The target is phosphoribosylformylglycinamidine synthase subunit PurS.

Target sequence: MRRARVLVWLKKDVLDPQGRTITEALHGLGYDLVEDVRQGKVFDIKLDDGGVDDEALVAALSEMSRRLLSNPVIEDYSIELLE

Starting minibinder: MSILEILEREMGEDNTRYALEFFDFQYREAGGRFSPADIAILRAAFAVNYPDHAQDFDLVLAEFRRLIQ

Backbone model:
């Protein structure tokens, strides 16, 4: 059994209205030092891969990320094999 | 009220644009057509990427199809 982690975050130039709302809320709590907040998604994935090698597993995870876990127009992703 | 105007009220202008661009990206990756299997995957992807707006999928798809005519 394998585990993987996919991190998904907005590209640098893409607007993040929730990040702005969070920044403003943090200022209201007294944390004026915060200049910006940008949020992302984390997917921890448990896999029964049947013993395929790491290269094949990363390719499959990349396809999952591109087709389903992210919007590639506005997001980047990274893949980490755990264990 | 047009489909686009409804979507912009439901999801906001930015989310509506990004969802339509996502559909266009996937459409091009699929070779300029969506099979029923492609639509099922797109629906699941939409729910992952817009969890608060999963009910709007059919409207986004309808607007996308109007735009590519």
């Amino acid at each position: 059994m394998r585990r993987a982690r996919v991190l998904v975050w907005l590209k640098k130039d893409v607007l993040d209205p929730q990040g702005r709302t969070i920044t403003e809320a943090l200022h209201g709590l007294g944390y004026d030092l915060v200049e910006d907040v940008r949020q992302g998604k984390v997917f921890d994935i448990k896999l029964d891969d049947g013993g395929v090698d790491d290269e094949a597993l990363v390719a499959a995870l990349s396809e999952m990320s591109r087709r389903l876990l992210s919007n590639p127009v506005i997001e980047d992703y990274s893949i980490e094999l755990l264990e | 009220m047009s489909i686009l105007e409804i979507l912009e009220r439901e999801m906001g202008e930015d989310n509506t644009r990004y969802a339509l661009e996502f559909f266009d990206f996937q459409y091009r990756e699929a070779g300029g057509r969506f099979s029923p299997a492609d639509i099922a995957i797109l629906r699941a992807a939409f729910a992952v990427n817009y969890p608060d707006h999963a009910q709007d999928f059919d409207l986004v798809l309808a607007e996308f199809r109007r735009l590519i005519q």

Every structure here, and every call on whether an edit helps or hurts binding, is computed rather than measured.

## Mutant 1

The binder edits are N15→V + Y18→H + I41→L. Y18 touches target V14 and I74 and hydrogen-bonds through its backbone to target N71, I41 grazes target R67, and N15 has no consistent partner. The mutant comes out level in the prediction, so the starting design remains the running best. H18 loses only target V14, L41 settles against target R67, and binder Y50 gains a hydrogen bond to target N71. The gains may offset the loss.

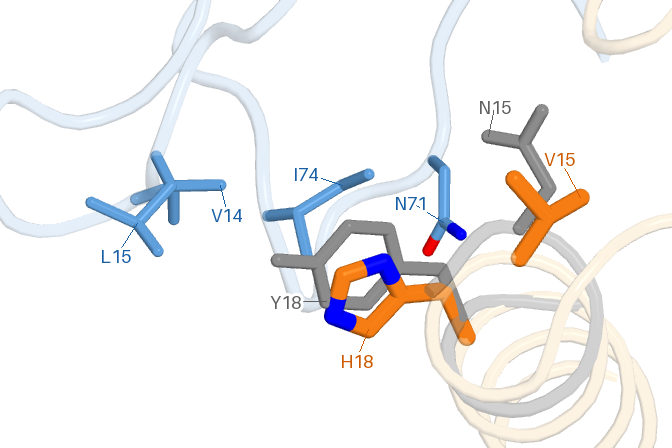
Y18→H and N15→V, with old side chains in gray, new ones in orange, and target V14, L15, N71 and I74 in blue. Here and below, any dashes link polar atoms that lie close in one sampled model; only those that persist from model to model count as bonds in the text.

## Mutant 2

E29→I + A45→L changes a helix 2 glutamate that brushes target R66 and a helix 3 alanine resting on target L68. In the prediction it comes out far behind, and the binder cannot be placed reliably. Leucine may crowd the alanine's space, though the two edits are not separated.

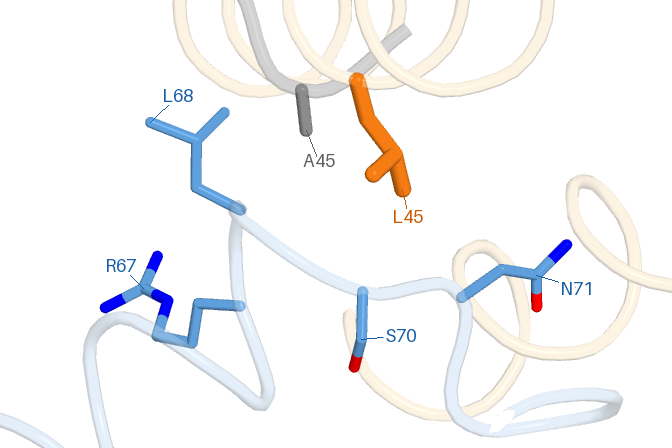
A45→L beside target R67, L68, S70 and N71.

## Mutant 3

Next is F22→L + F25→L + A45→R. F22 lies against target N71 and P72, F25 against target R66, P72 and V73, and A45 against target L68. The trio comes out behind, with an uncertain modelled position. A long, positive arginine beside a target leucine is one plausible cause, and losing the F22 ring is another.

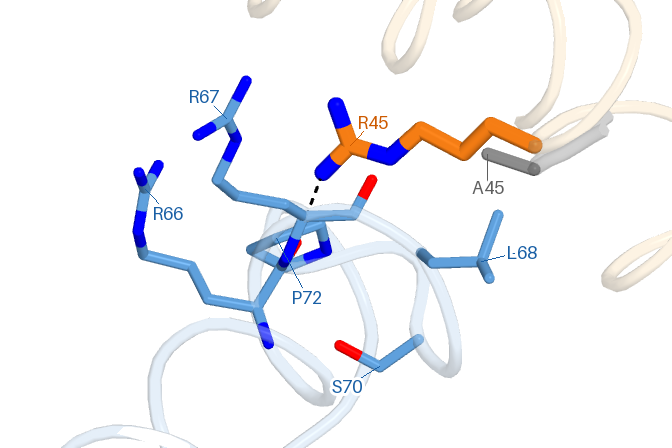
A45→R with target R66, R67, L68, S70 and P72.

## Mutant 4

A45→M + N49→R replaces both the alanine on target L68 and an asparagine that hydrogen-bonds to target K41 and the L68 backbone while touching target S70. The prediction puts this far behind. No dependable complex emerges, but two long side chains could hold helix 3 away from the target backbone.

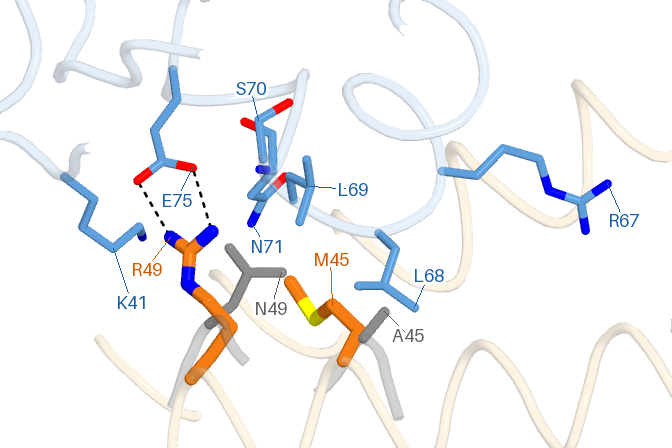
N49→R and A45→M near target K41, L68, S70 and N71.

## Mutant 5

F22→N + F25→D + Q26→Y alters helix 2, where both phenylalanines contact target P72 and Q26 hydrogen-bonds to the backbone of target R66. This mutant comes out far behind in the prediction, and its placement is unresolved. Polar residues probably cover the proline poorly, and the glutamine's hydrogen bond may go too.

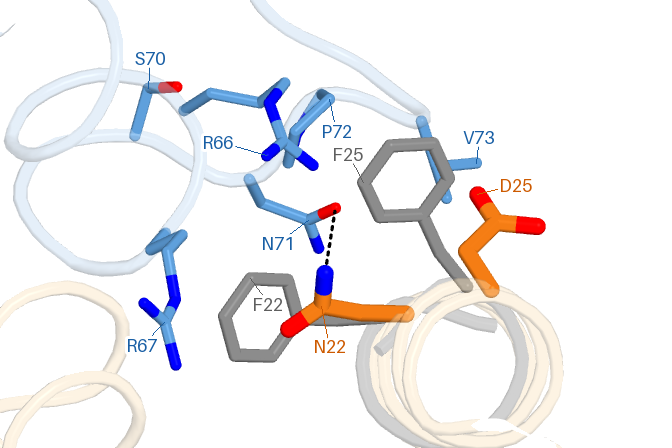
F22→N and F25→D facing target R66, N71, P72 and V73.

## Mutant 6

M1→P + I39→V + D56→Y involves the N-terminus, helix 3 and helix 4, at positions with no lasting target contact. The predicted result is a tie, and the edits are not kept. The new residues also stay off the target, which likely explains it. Binder F25 loses target V73 and binder V48 loses target L68, at no evident cost.

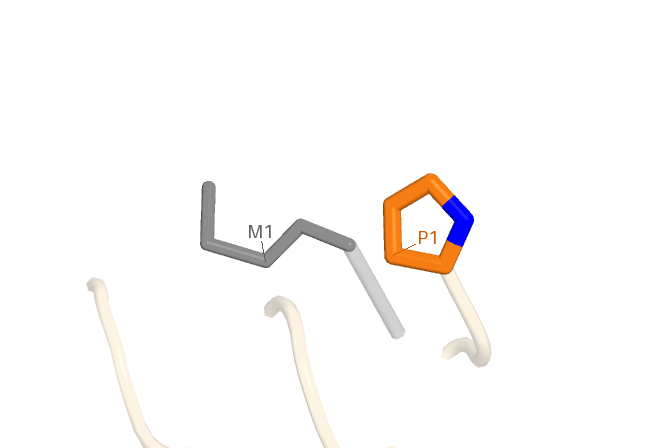
M1→P, with no target residue near enough to draw.

## Mutant 7

V48→L lengthens a helix 3 side chain that touches target F43 and L68. It comes out even in the prediction, so valine stays. L48 meets target L69 instead, and binder I41 picks up target R67, while F25 loses target V73 and N49 loses its bond to the target L68 backbone. This patch seems to accept more than one hydrophobic arrangement.

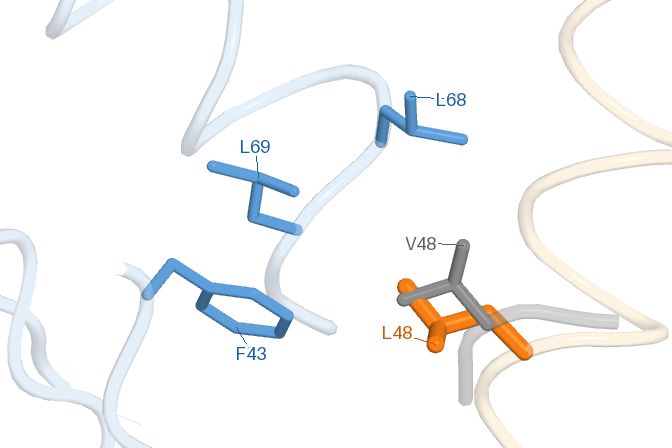
V48→L among target F43, L68 and L69.

## Mutant 8

In D14→L + N49→Y, the helix 2 aspartate only skims target L15, while the asparagine bonds to target K41 and L68. The pair comes out behind in the prediction, without a trustworthy binding geometry. Position 49 is the likelier cause, since tyrosine's hydroxyl may sit too far out to replace the amide's bonds.

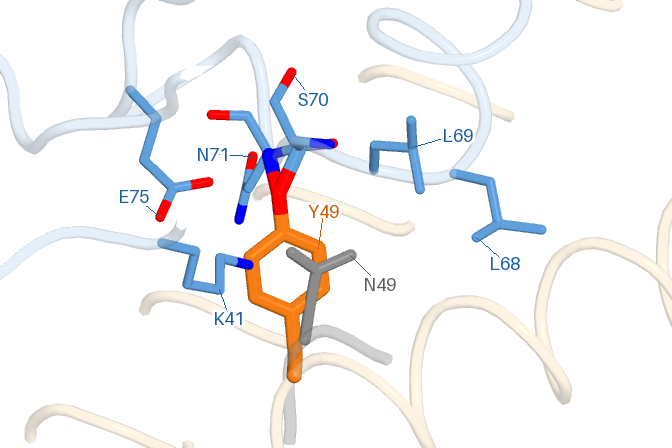
N49→Y near target K41, L68, S70 and N71.

## Mutant 9

Q26→Y, on its own, replaces the amide that bonds to the target R66 backbone. The prediction places it behind the running best. The new contacts are uncertain, but a rigid ring presumably cannot reach that backbone as flexible glutamine does.

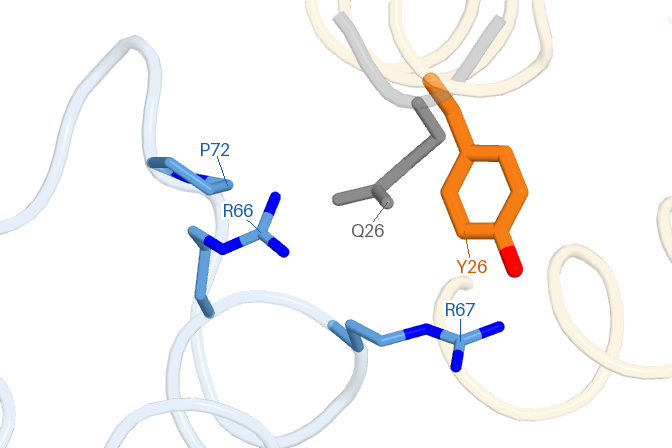
Q26→Y beside target R66, R67 and P72.

## Mutant 10

F22→S + A45→I shrinks the residue on target N71 and P72 and enlarges the one on target L68. It lands far behind in the prediction, with no clear docking arrangement. Serine may leave a gap over the target loop, and branched isoleucine may crowd its neighbours.

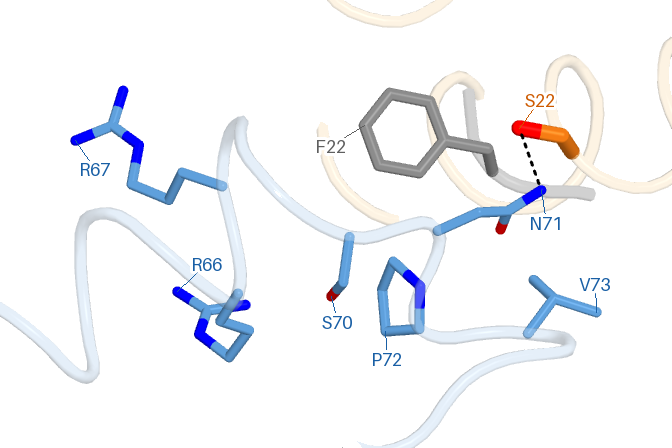
F22→S with target S70, N71, P72 and V73.

## Mutant 11

F25→E + N49→L puts a charge where a ring touches target R66, P72 and V73, and a hydrocarbon where an amide bonds to target K41 and L68. The computed outcome is far behind, and the complex is poorly defined. Both edits look mismatched: glutamate suits a nonpolar patch badly, and leucine's side chain cannot hydrogen-bond.

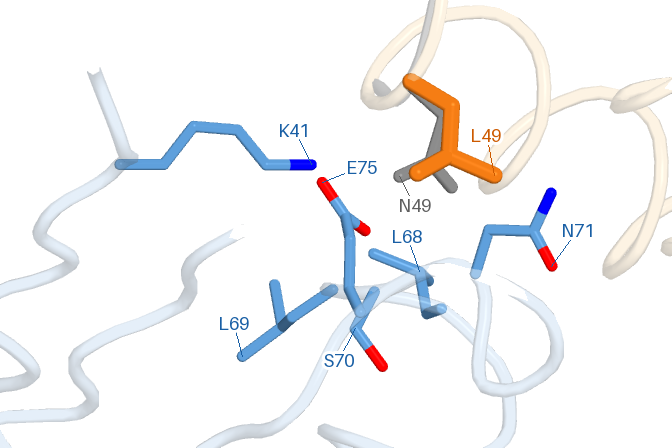
N49→L, laid onto the earlier design's pose, near target K41, L68 and S70.

## Mutant 12

E21→Y + N49→Q changes the helix 2 glutamate against target V73 and extends the amide that bonds to target K41 and L68. This comes out ahead in the prediction and becomes the running best. Y21 still touches target V73, while Q49 gives up target K41 and bonds to the backbone of target L68 and S70. Either the longer reach or a more hydrophobic partner for the valine could be responsible.

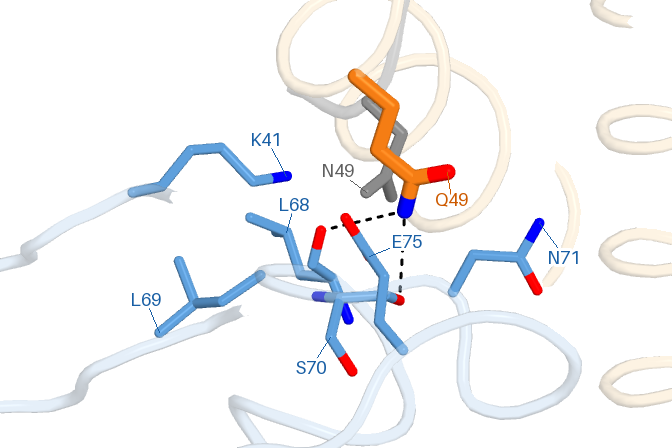
N49→Q with target K41, L68, S70 and N71.

## Mutant 13

Y21→N + F25→D + Q26→M returns to helix 2, where Y21 covers target V73, F25 touches target P72 and V73, and Q26 bonds to the target R66 backbone. The mutant falls far behind in the prediction and has no reliable placement. Removing nonpolar cover and a hydrogen-bonding amide together probably leaves this helix little grip.

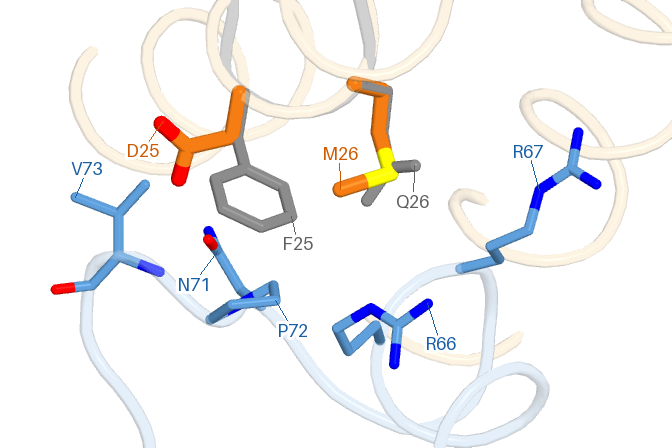
F25→D and Q26→M, overlaid on the earlier design's pose, with target R66, P72 and V73.

## Mutant 14

Y21→M + V48→I + Q49→H edits the contact with target V73, the contact with target F43 and L68, and the backbone bonds to target L68 and S70. The prediction has it ahead, and all three edits carry forward. M21 keeps target V73, and I48 keeps target L68 but not F43. H49 preserves the backbone bonds and also rests against target S70 and N71. A ring that both bonds and packs is an appealing explanation, though no mutant isolates it.

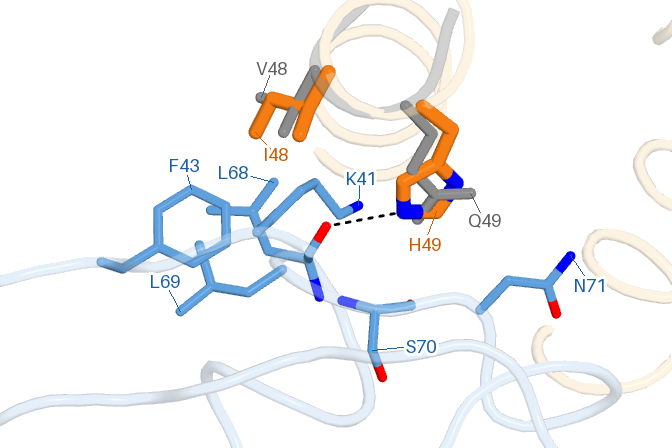
Q49→H and V48→I beside target F43, L68, S70 and N71.

## Mutant 15

Q26→S + E29→M changes two neighbours of target R66: Q26 bonds to its backbone and E29 lightly touches it. The pair comes out far behind in the prediction. Neither new residue holds a target contact, and binder F25 loses target R66, although I48 gains target F43. Serine is probably too short for the bond, and removing a negative charge near the arginine may add to the cost.

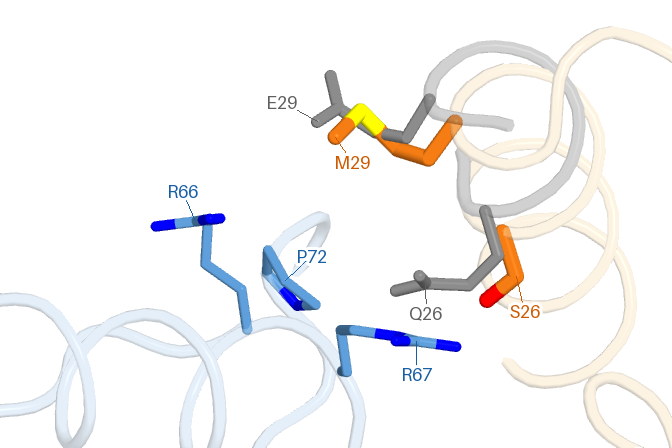
Q26→S and E29→M near target R66, R67 and P72.

## Mutant 16

A45→S + I48→L replaces two residues that lean on target L68. In the prediction, the result is far behind the running best. S45 touches target L68 and bonds to its backbone, and L48 shifts to target F43 and L69. Binder H49 gains a bond to target K41 but loses the target S70 backbone bond and N71 contact. The new bonds may be poor compensation for disturbing H49, though which edit disturbs it is unclear.

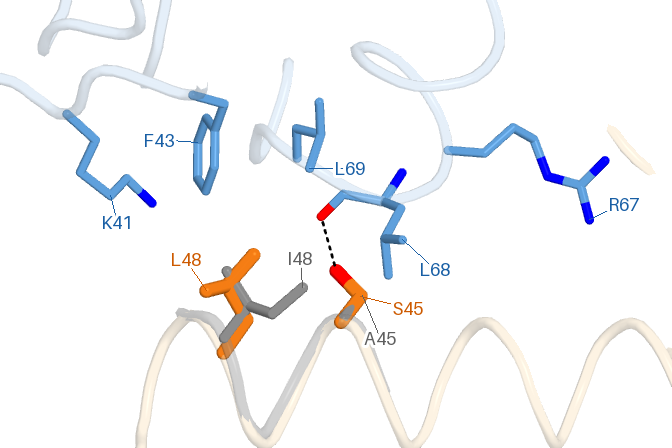
I48→L and A45→S with target K41, F43, L68 and L69.

## Mutant 17

F25→L trims the side chain lying across target R66, P72 and V73. It comes out ahead in the prediction and is kept. L25 touches only target P72, so the contacts do not explain the gain. The result does suggest that mutant 3 suffers from its other edits, although the surrounding sequence differs.

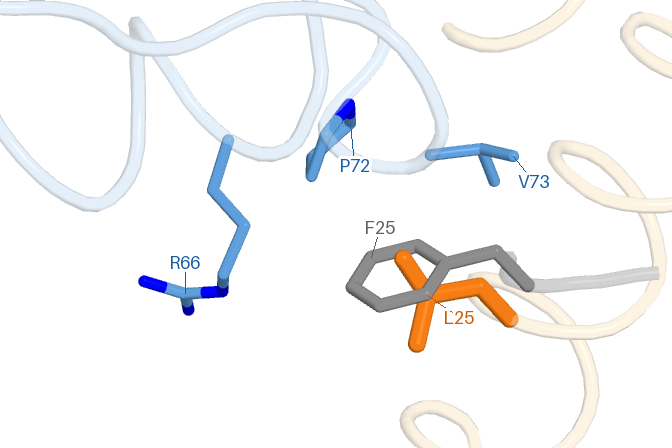
F25→L against target R66, P72 and V73.

## What the predictions favor

The best design overall is mutant 17, which carries E21→M + F25→L + V48→I + N49→H and comes out far ahead of the start in the prediction, with a confidently modelled interface.

Final sequence: MSILEILEREMGEDNTRYALMFFDLQYREAGGRFSPADIAILRAAFAIHYPDHAQDFDLVLAEFRRLIQ

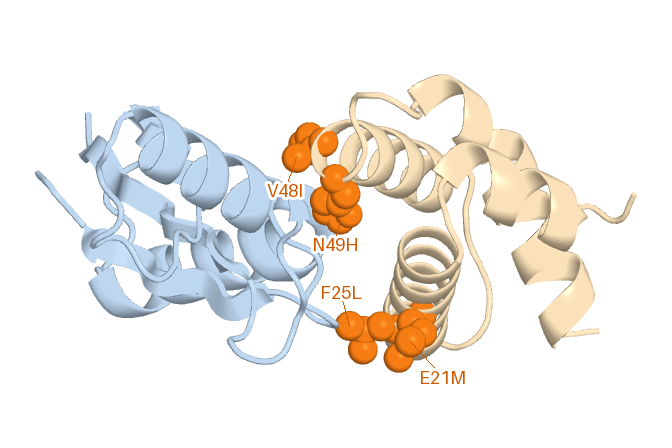
The final complex, with the target in pale blue, the binder in pale orange and side chains that differ from the start as orange spheres.

The predictions favor a binder whose helices 2 and 3 grip the target from R66 to I74. On helix 2, that means nonpolar cover for the target loop: Y18 on target I74, M21 on target V73, F22 on target N71 and P72, and L25 on target P72. Position 25 needs no ring. Glutamine is favored at 26 for its bond to the target R66 backbone, while binder E29 and D38 form modelled salt bridges with target R66 and R67, respectively.

On helix 3, the predictions favor alanine at 45 and an aliphatic residue at 48, both against target L68. Position 49 suits histidine or glutamine, which bond to the backbone of target L68 and S70.

They disfavor polar or acidic residues at binder positions 22 and 25, replacing Q26, anything larger than alanine at 45, and arginine, tyrosine or leucine at 49. Apart from Q26→Y, these warnings rest on combined edits, so each is an inference.